Designing a nanobody against glycine cleavage system protein H

The starting design is a 118-residue nanobody with no clear way of sitting on its target: the prediction cannot place it reliably. That target is glycine cleavage system protein H from an uncultured Ruegeria species, possibly just one domain of it. All structures and outcomes here are computed, and none comes from an experiment.

Target sequence: MKYTRDGHWLRSAGEFIQVGLAPQLVQKFGEVIFVELANPDVVLKRGEDVGVVESNKAVSDIVMPLTGAITAVNEVILKHPEFVGNDPLGQGWLFEMAPQQRDELQDLITEDEYLTLVVTA

Starting nanobody: QVQLVESGGGLVQAGGSLRLSCAASRSEDYVWYMGWYRQAPGKQRELVADIWSKSDPRYADSVKGRFTIARDNAKNTAYLQMNSLKPEDTAVYYCNALILGEDMELLWGQGTQVTVSS

Predicted starting complex, target first:
């Protein structure tokens, strides 16, 4: 499992990459009450907005962690958004994607590196 | 440990052919991307040809029509068929792969020398 510096986790899911929010990030959100995810049929650049997570405390954008195409969205969290906060590594996954910019994977960090970054920030 | 094993390099006369092989050491891993890069002395490493899973191959302009990349997904192996070789094709050729195994890995081979004599 790898992380982005801004708090996505990424793991292998067969032929795709599964994406979700780090437990340390969602712990700060509070109770997640709403999730919206786009599923456009085009390649998206890293950092482009693809959705919204809303909690009782805040609203945050969901962005592409890597350049590529969304291949599936988690339909369960659209009806059960609490899973994003309560089970972020399990049922709270956001979407699956196919990467299209090879070099971006070199920028991914380990969990230990992410935890160090969060502590020092 | 996942490794890339390259083979098929060597010395060949201009107009000749070589076939490079690159195999991922674990056949059970899913390989998203396989590509061939080359680096001549004093130059930067450049893309020669690559292929994404289930996509058409892509070629550098300098090799179009002469080189062909193919994948054998059952063996997690990419092949580069190099025809009509020219002295300017002389370089170390590197395999690169994006592998979805226990973790996501972008790996480089150790390189294989291709030398094309005039």

Residues are numbered sequentially along each chain, not by an antibody scheme. Each trial mutates the best design so far and is compared with it.

Trial 1. Problem: Does Y33→D, in the binder's CDR1, favour or disfavour binding to the target? Solution: It is predicted to disfavour binding. A large aromatic ring gives way to a short acidic side chain, but neither version has a reliable pose, so no contact explains the drop. The starting design stays.

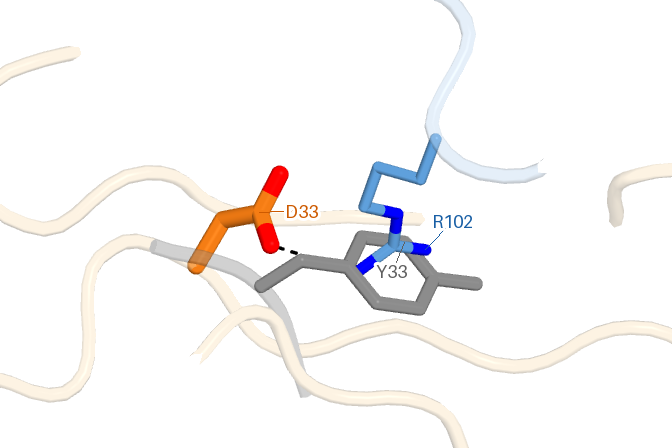
Y33→D beside target R102, with the old side chain in gray, the new one in orange and the target in blue. These views use one predicted model apiece and draw its polar contacts as dashes; the discussion ignores those that don't recur across predictions.

Trial 2. Problem: If we swap in Y30→A + W52→Y, does the binder hold onto the target any differently? Solution: Yes, it is predicted to hold less well. The pair removes a ring from CDR1 and shrinks another in CDR2. The placement remains uncertain, and the two effects cannot be separated.

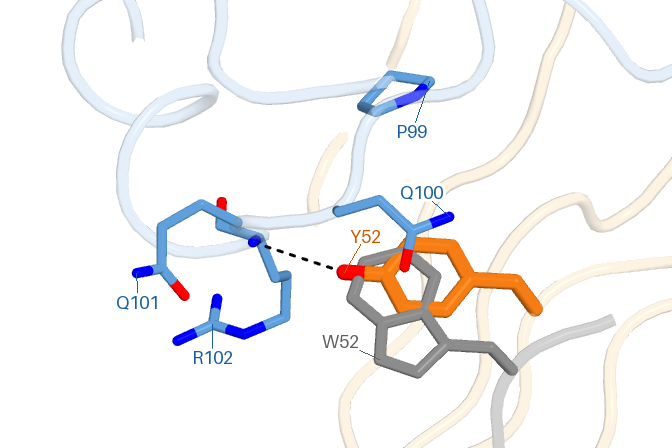
W52→Y with target P99, Q100, Q101 and R102.

Trial 3. Problem: Does Y30→R strengthen or weaken the complex? Solution: It weakens the modelled complex. Arginine brings a flexible, positively charged side chain to CDR1, yet the binder still finds no settled position from which to judge that charge.

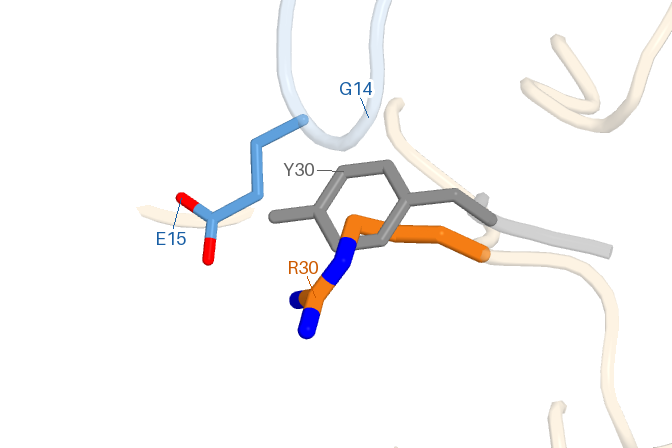
Y30→R with target G14 and E15.

Trial 4. Problem: Does N96→D, at the base of CDR3, favour binding or disfavour it? Solution: The prediction disfavours it. Aspartate keeps the shape of asparagine but exchanges a hydrogen-bond donor for a negative charge. Without a dependable pose, the cause of the loss is unclear.

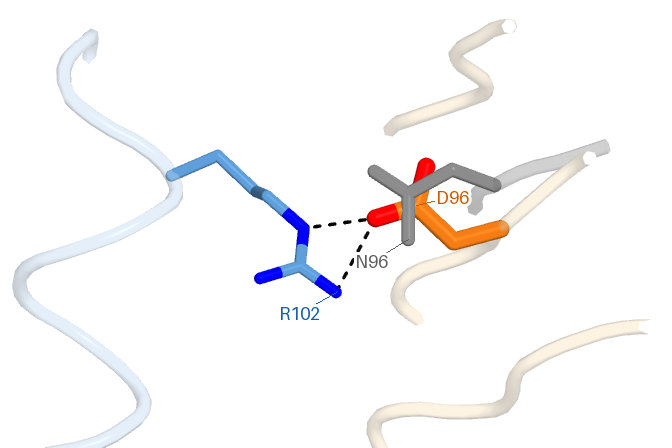
N96→D beside target R102.

Trial 5. Problem: Is the N96→Y variant a stronger binder? Solution: No, it is predicted to be weaker. A bulky ring at this position leaves the binder unplaced, just as the acid does. Asparagine outperforms both and is kept.

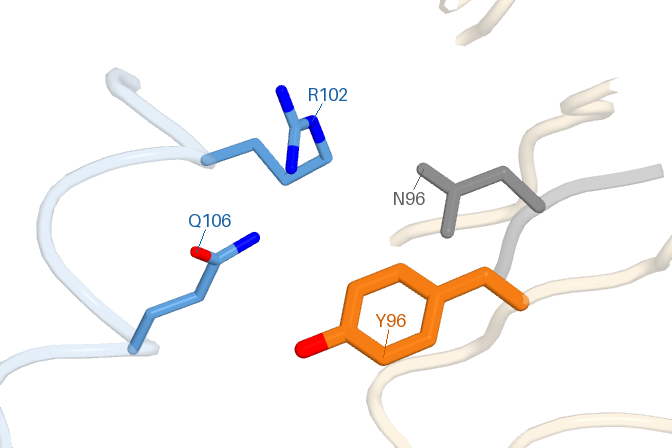
N96→Y with target R102 and Q106.

Trial 6. Problem: What does Y30→S do for binding? Solution: It disfavours predicted binding. Serine retains a hydroxyl but loses the ring. Since arginine also does worse here, the ring itself may matter, although there are no trustworthy contacts to confirm it.

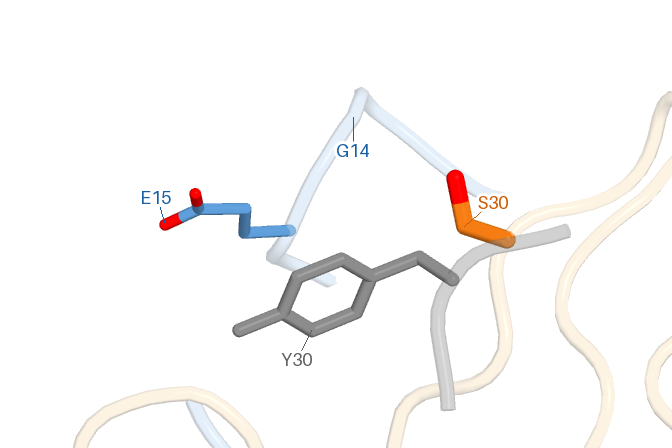
Y30→S with target G14 and E15.

Trial 7. Problem: With Y33→R + L106→W swapped in, does the binder's hold change? Solution: Yes, the computed hold is poorer. Adding a positive charge to CDR1 and a large ring to CDR3 yields no convincing pose, and either mutation could be responsible.

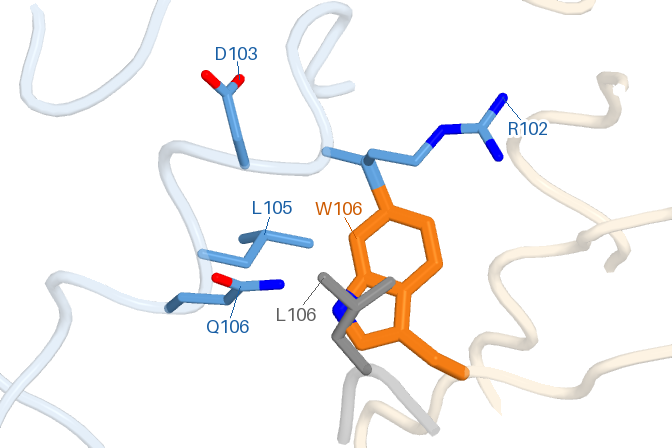
The binder's L106→W with target R102, D103, L105 and Q106.

Trial 8. Problem: Does G101→E + D103→E strengthen or weaken the complex? Solution: It is predicted to weaken it. The binder's CDR3 gains an acid, has another lengthened, and gives up the backbone freedom of glycine. How the loop meets the target remains unresolved.

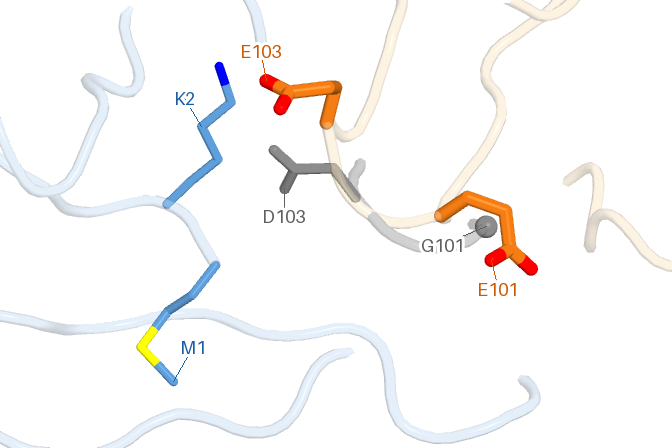
G101→E + D103→E with target M1 and K2.

Trial 9. Problem: Does L98→P favour binding or disfavour it? Solution: It disfavours it in the model. Proline restricts the backbone and removes an amide hydrogen, which could disturb CDR3. That is general chemistry only, as neither design docks convincingly.

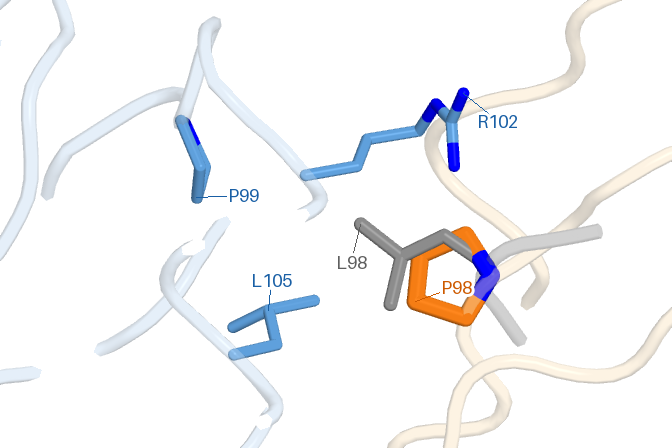
L98→P with target P99, R102 and L105.

Trial 10. Problem: Is the Y30→N + G101→Q variant a stronger binder? Solution: No, weaker binding is expected. Neutral amides replace a CDR1 ring and a CDR3 glycine, and the pose stays in doubt, so neither can be singled out.

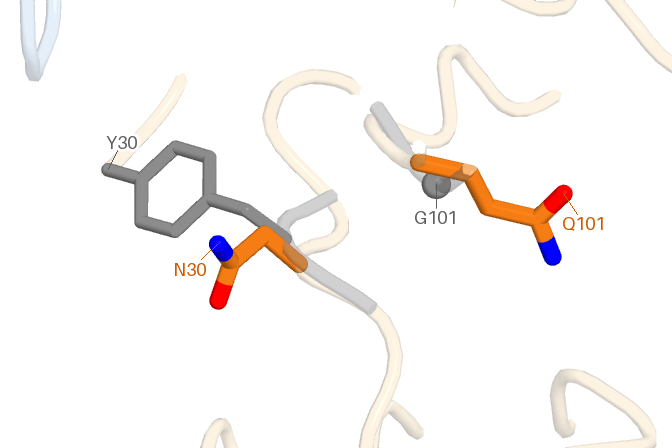
Y30→N + G101→Q, with the old binder laid onto the new pose and no target residue near enough to draw.

Trial 11. Problem: Does Y33→W + M104→Y favour or disfavour binding to the target? Solution: The pair is predicted to disfavour binding. Extra aromatic bulk in CDR1 and CDR3 does not anchor the binder, leaving no contacts to interpret.

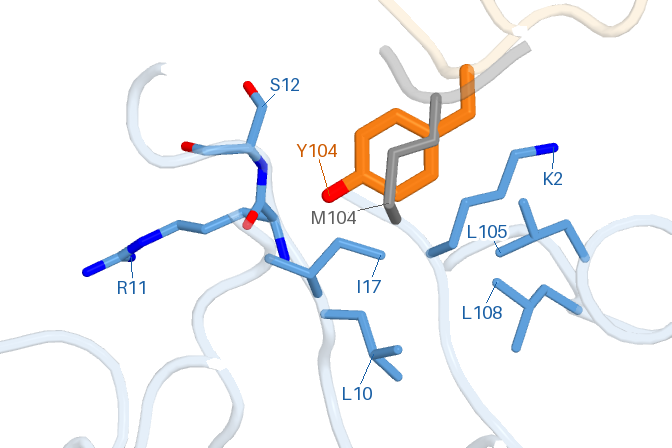
M104→Y with target K2, L10, R11, S12, I17, L105 and L108.

Trial 12. Problem: If we swap in Y30→R + L106→F, does the binder hold on any differently? Solution: Yes, its predicted hold slips, again without a reliable pose. Y30→R does worse alone, and a phenylalanine in CDR3 is not enough to make up for it. The starting design is still the best design so far.

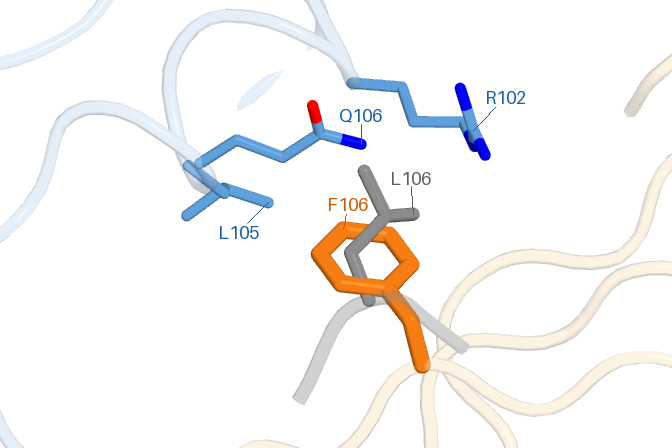
The binder's L106→F with target R102, L105 and Q106.

Trial 13. Problem: Does W32→I, in CDR1, strengthen or weaken the complex? Solution: It greatly strengthens the predicted complex. The previously unplaced binder now takes a definite position, with I32 resting against target E15 and P99. A compact, branched side chain suits the nonpolar proline ring and the carbon stem of glutamate, and tryptophan may simply be too large to let the surfaces meet. This mutation is carried forward.

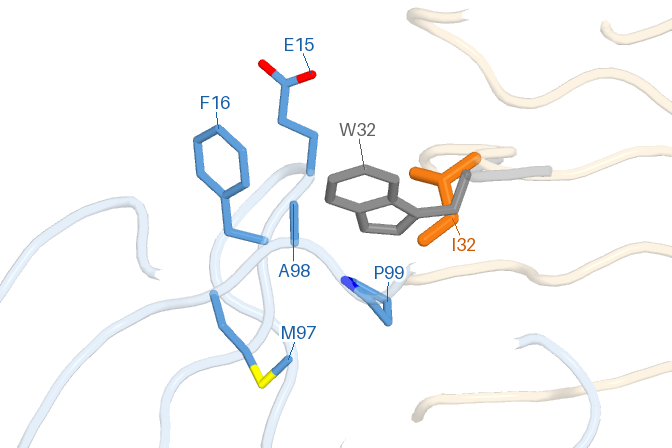
W32→I with target E15, F16, M97, A98 and P99.

Trial 14. Problem: Does L98→F + M104→I, both in CDR3, favour binding or disfavour it? Solution: It favours binding, as modelled. The binder's L98 touches only target L105, whereas F98 also reaches I17 and P99, spanning a hydrophobic patch between strands and a helix. I104 keeps methionine's contacts with target L10, R11 and I17, and trades packing against K2 for a backbone hydrogen bond to it. The binder's D103 also gains a salt bridge with K2. Broader nonpolar cover and a better secured loop plausibly both help, but neither mutation is tested alone. Both join W32→I in the best design so far.

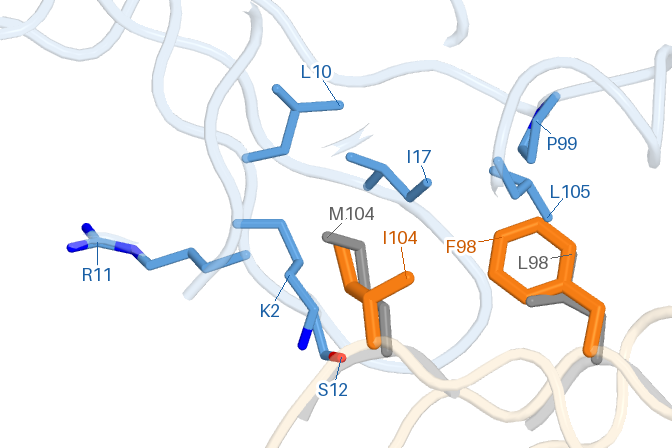
L98→F + M104→I with target K2, L10, R11, S12, I17, P99 and L105.

Trial 15. Problem: On this background, is the Y33→D variant a stronger binder? Solution: No, it is predicted to be far weaker. Y33 lies against target R102, and D33 keeps that contact while adding a salt bridge. However, the binder's Y30 loses target G14, I32 loses E15, and F98 leaves P99 for R102 and Q106. The binder seems to shift toward the helix, and the new charge pair apparently cannot repay the lost packing. Tyrosine stays.

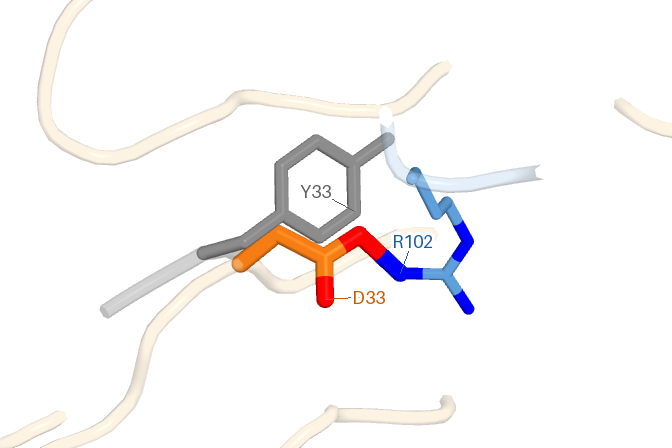
Y33→D next to target R102.

Trial 16. Problem: How does Y33→D + K54→T bear on binding? Solution: It strongly disfavours predicted binding. D33 again forms a salt bridge with target R102, now without the packing. In CDR2, K54 has a salt bridge with target E15, while the short, neutral T54 only grazes Q100. The binder's W52 picks up target L105, and Y30, I32 and F98 change contacts as in the previous trial. Y33→D is very costly alone, so the share due to K54→T is unknown. Neither is kept.

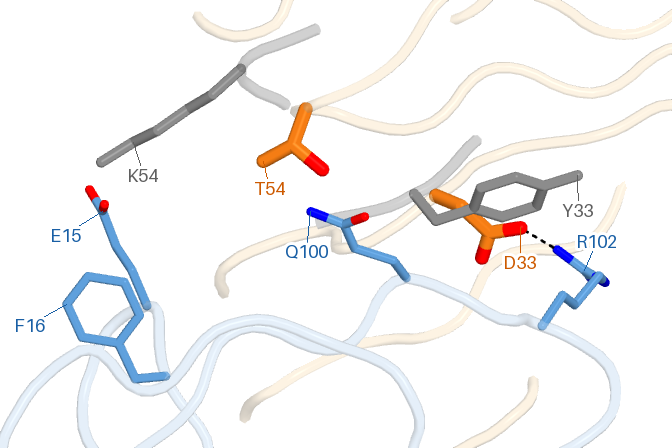
Y33→D + K54→T with target E15, F16, Q100 and R102.

Trial 17. Problem: If we swap in Y30→S + Y33→D, does the binder hold on any differently? Solution: Yes, it is predicted to lose much of its hold. Y30 rests on target G14 and E15, and Y33 on R102; with both rings gone, the binder can no longer be placed reliably. Y33→D alone retains a pose, which suggests that Y30 helps steady CDR1. Glycine has no side chain, so a flat ring can lie close to the target's backbone there.

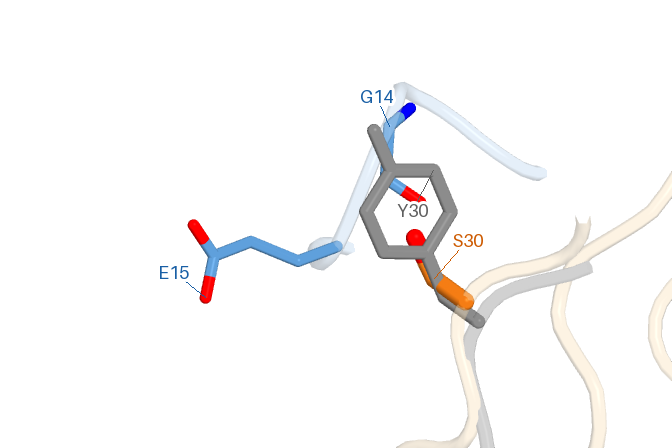
Y30→S shown against target G14 and E15.

Trial 18. Problem: Does Y33→W + L100→I strengthen or weaken the complex? Solution: It weakens the computed complex. W33 still lies against target R102. In CDR3, L100 covers target E15, F16 and I17, but I100 touches S12 and F16 instead, and the binder's I32 also loses E15. Isoleucine branches nearer the backbone and may fit this strand less well, or the larger ring may nudge CDR1. The trial cannot tell these apart, and both mutations are dropped.

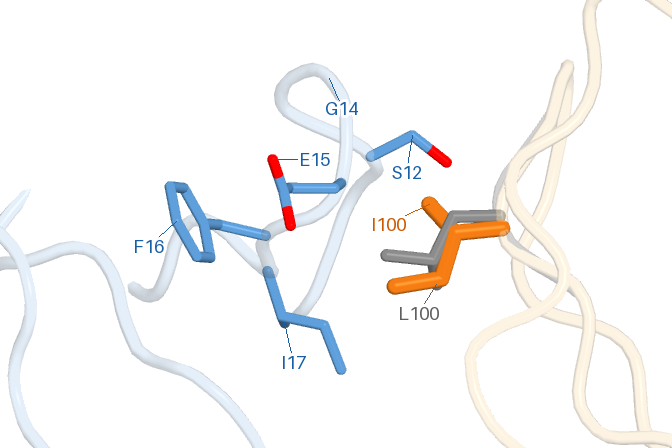
L100→I with target S12, G14, E15, F16 and I17.

Trial 19. Problem: Does Y30→E + I32→Y favour binding or disfavour it? Solution: The prediction heavily disfavours it. Y30's contacts with target G14 and E15, and I32's with E15 and P99, give way to an uncertain pose. E30 may be repelled by E15, and Y32 restores a large ring where tryptophan also leaves the binder unplaced. Either could account for the loss.

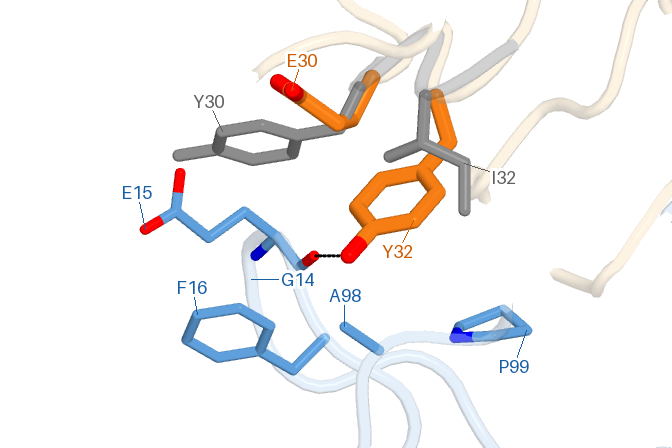
Y30→E + I32→Y with target G14, E15, F16, A98 and P99.

The overall best is the design from trial 14, carrying W32→I + L98→F + M104→I. It is predicted to bind far better than the start, and its interface is modelled with confidence.

Final nanobody: QVQLVESGGGLVQAGGSLRLSCAASRSEDYVIYMGWYRQAPGKQRELVADIWSKSDPRYADSVKGRFTIARDNAKNTAYLQMNSLKPEDTAVYYCNAFILGEDIELLWGQGTQVTVSS

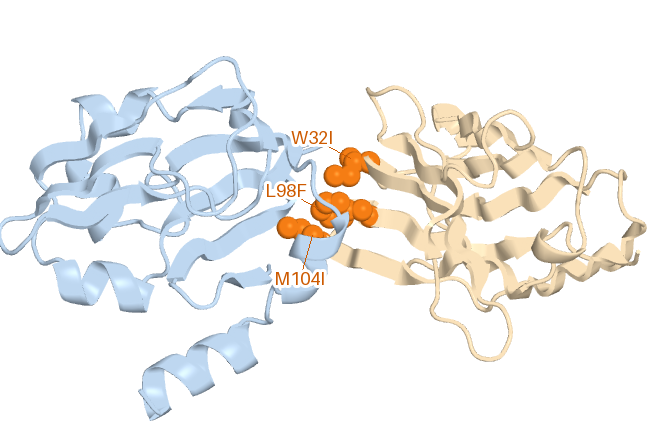
The whole final complex, with the target in pale blue, the binder in pale orange and the side chains that differ from the start as orange spheres.

What does this target want from a binder? The predictions favour close nonpolar packing across its strands and the neighbouring helix. The clearest preference is for a compact hydrophobic residue at binder position 32, against target E15 and P99. In CDR3, they favour a ring at 98 over target I17, P99 and L105, together with isoleucine at 104 against L10, R11 and I17. The binder's L100 covers target E15, F16 and I17, and its L106 meets the helix at R102, L105 and Q106.

Aromatic and polar residues complete the modelled interface. The binder's Y30 lies on target G14 and E15, and W52 runs along target P99 to R102. Target R102 also packs with the binder's Y33 and framework Y37, and hydrogen-bonds to Y37 and N96. The binder's K54 and D103 form salt bridges with target E15 and K2 respectively. D103 also hydrogen-bonds to the backbone of target M1, and G101 makes a backbone hydrogen bond to target S12. Several of these residues are never varied alone, so their individual worth is uncertain.

The predictions argue against large rings at binder position 32, against replacing Y30 or N96 with the residues tried, and against proline at 98. They also argue against an acid at 33: even with a salt bridge to target R102, it does far worse than tyrosine and the surrounding packing that goes with it.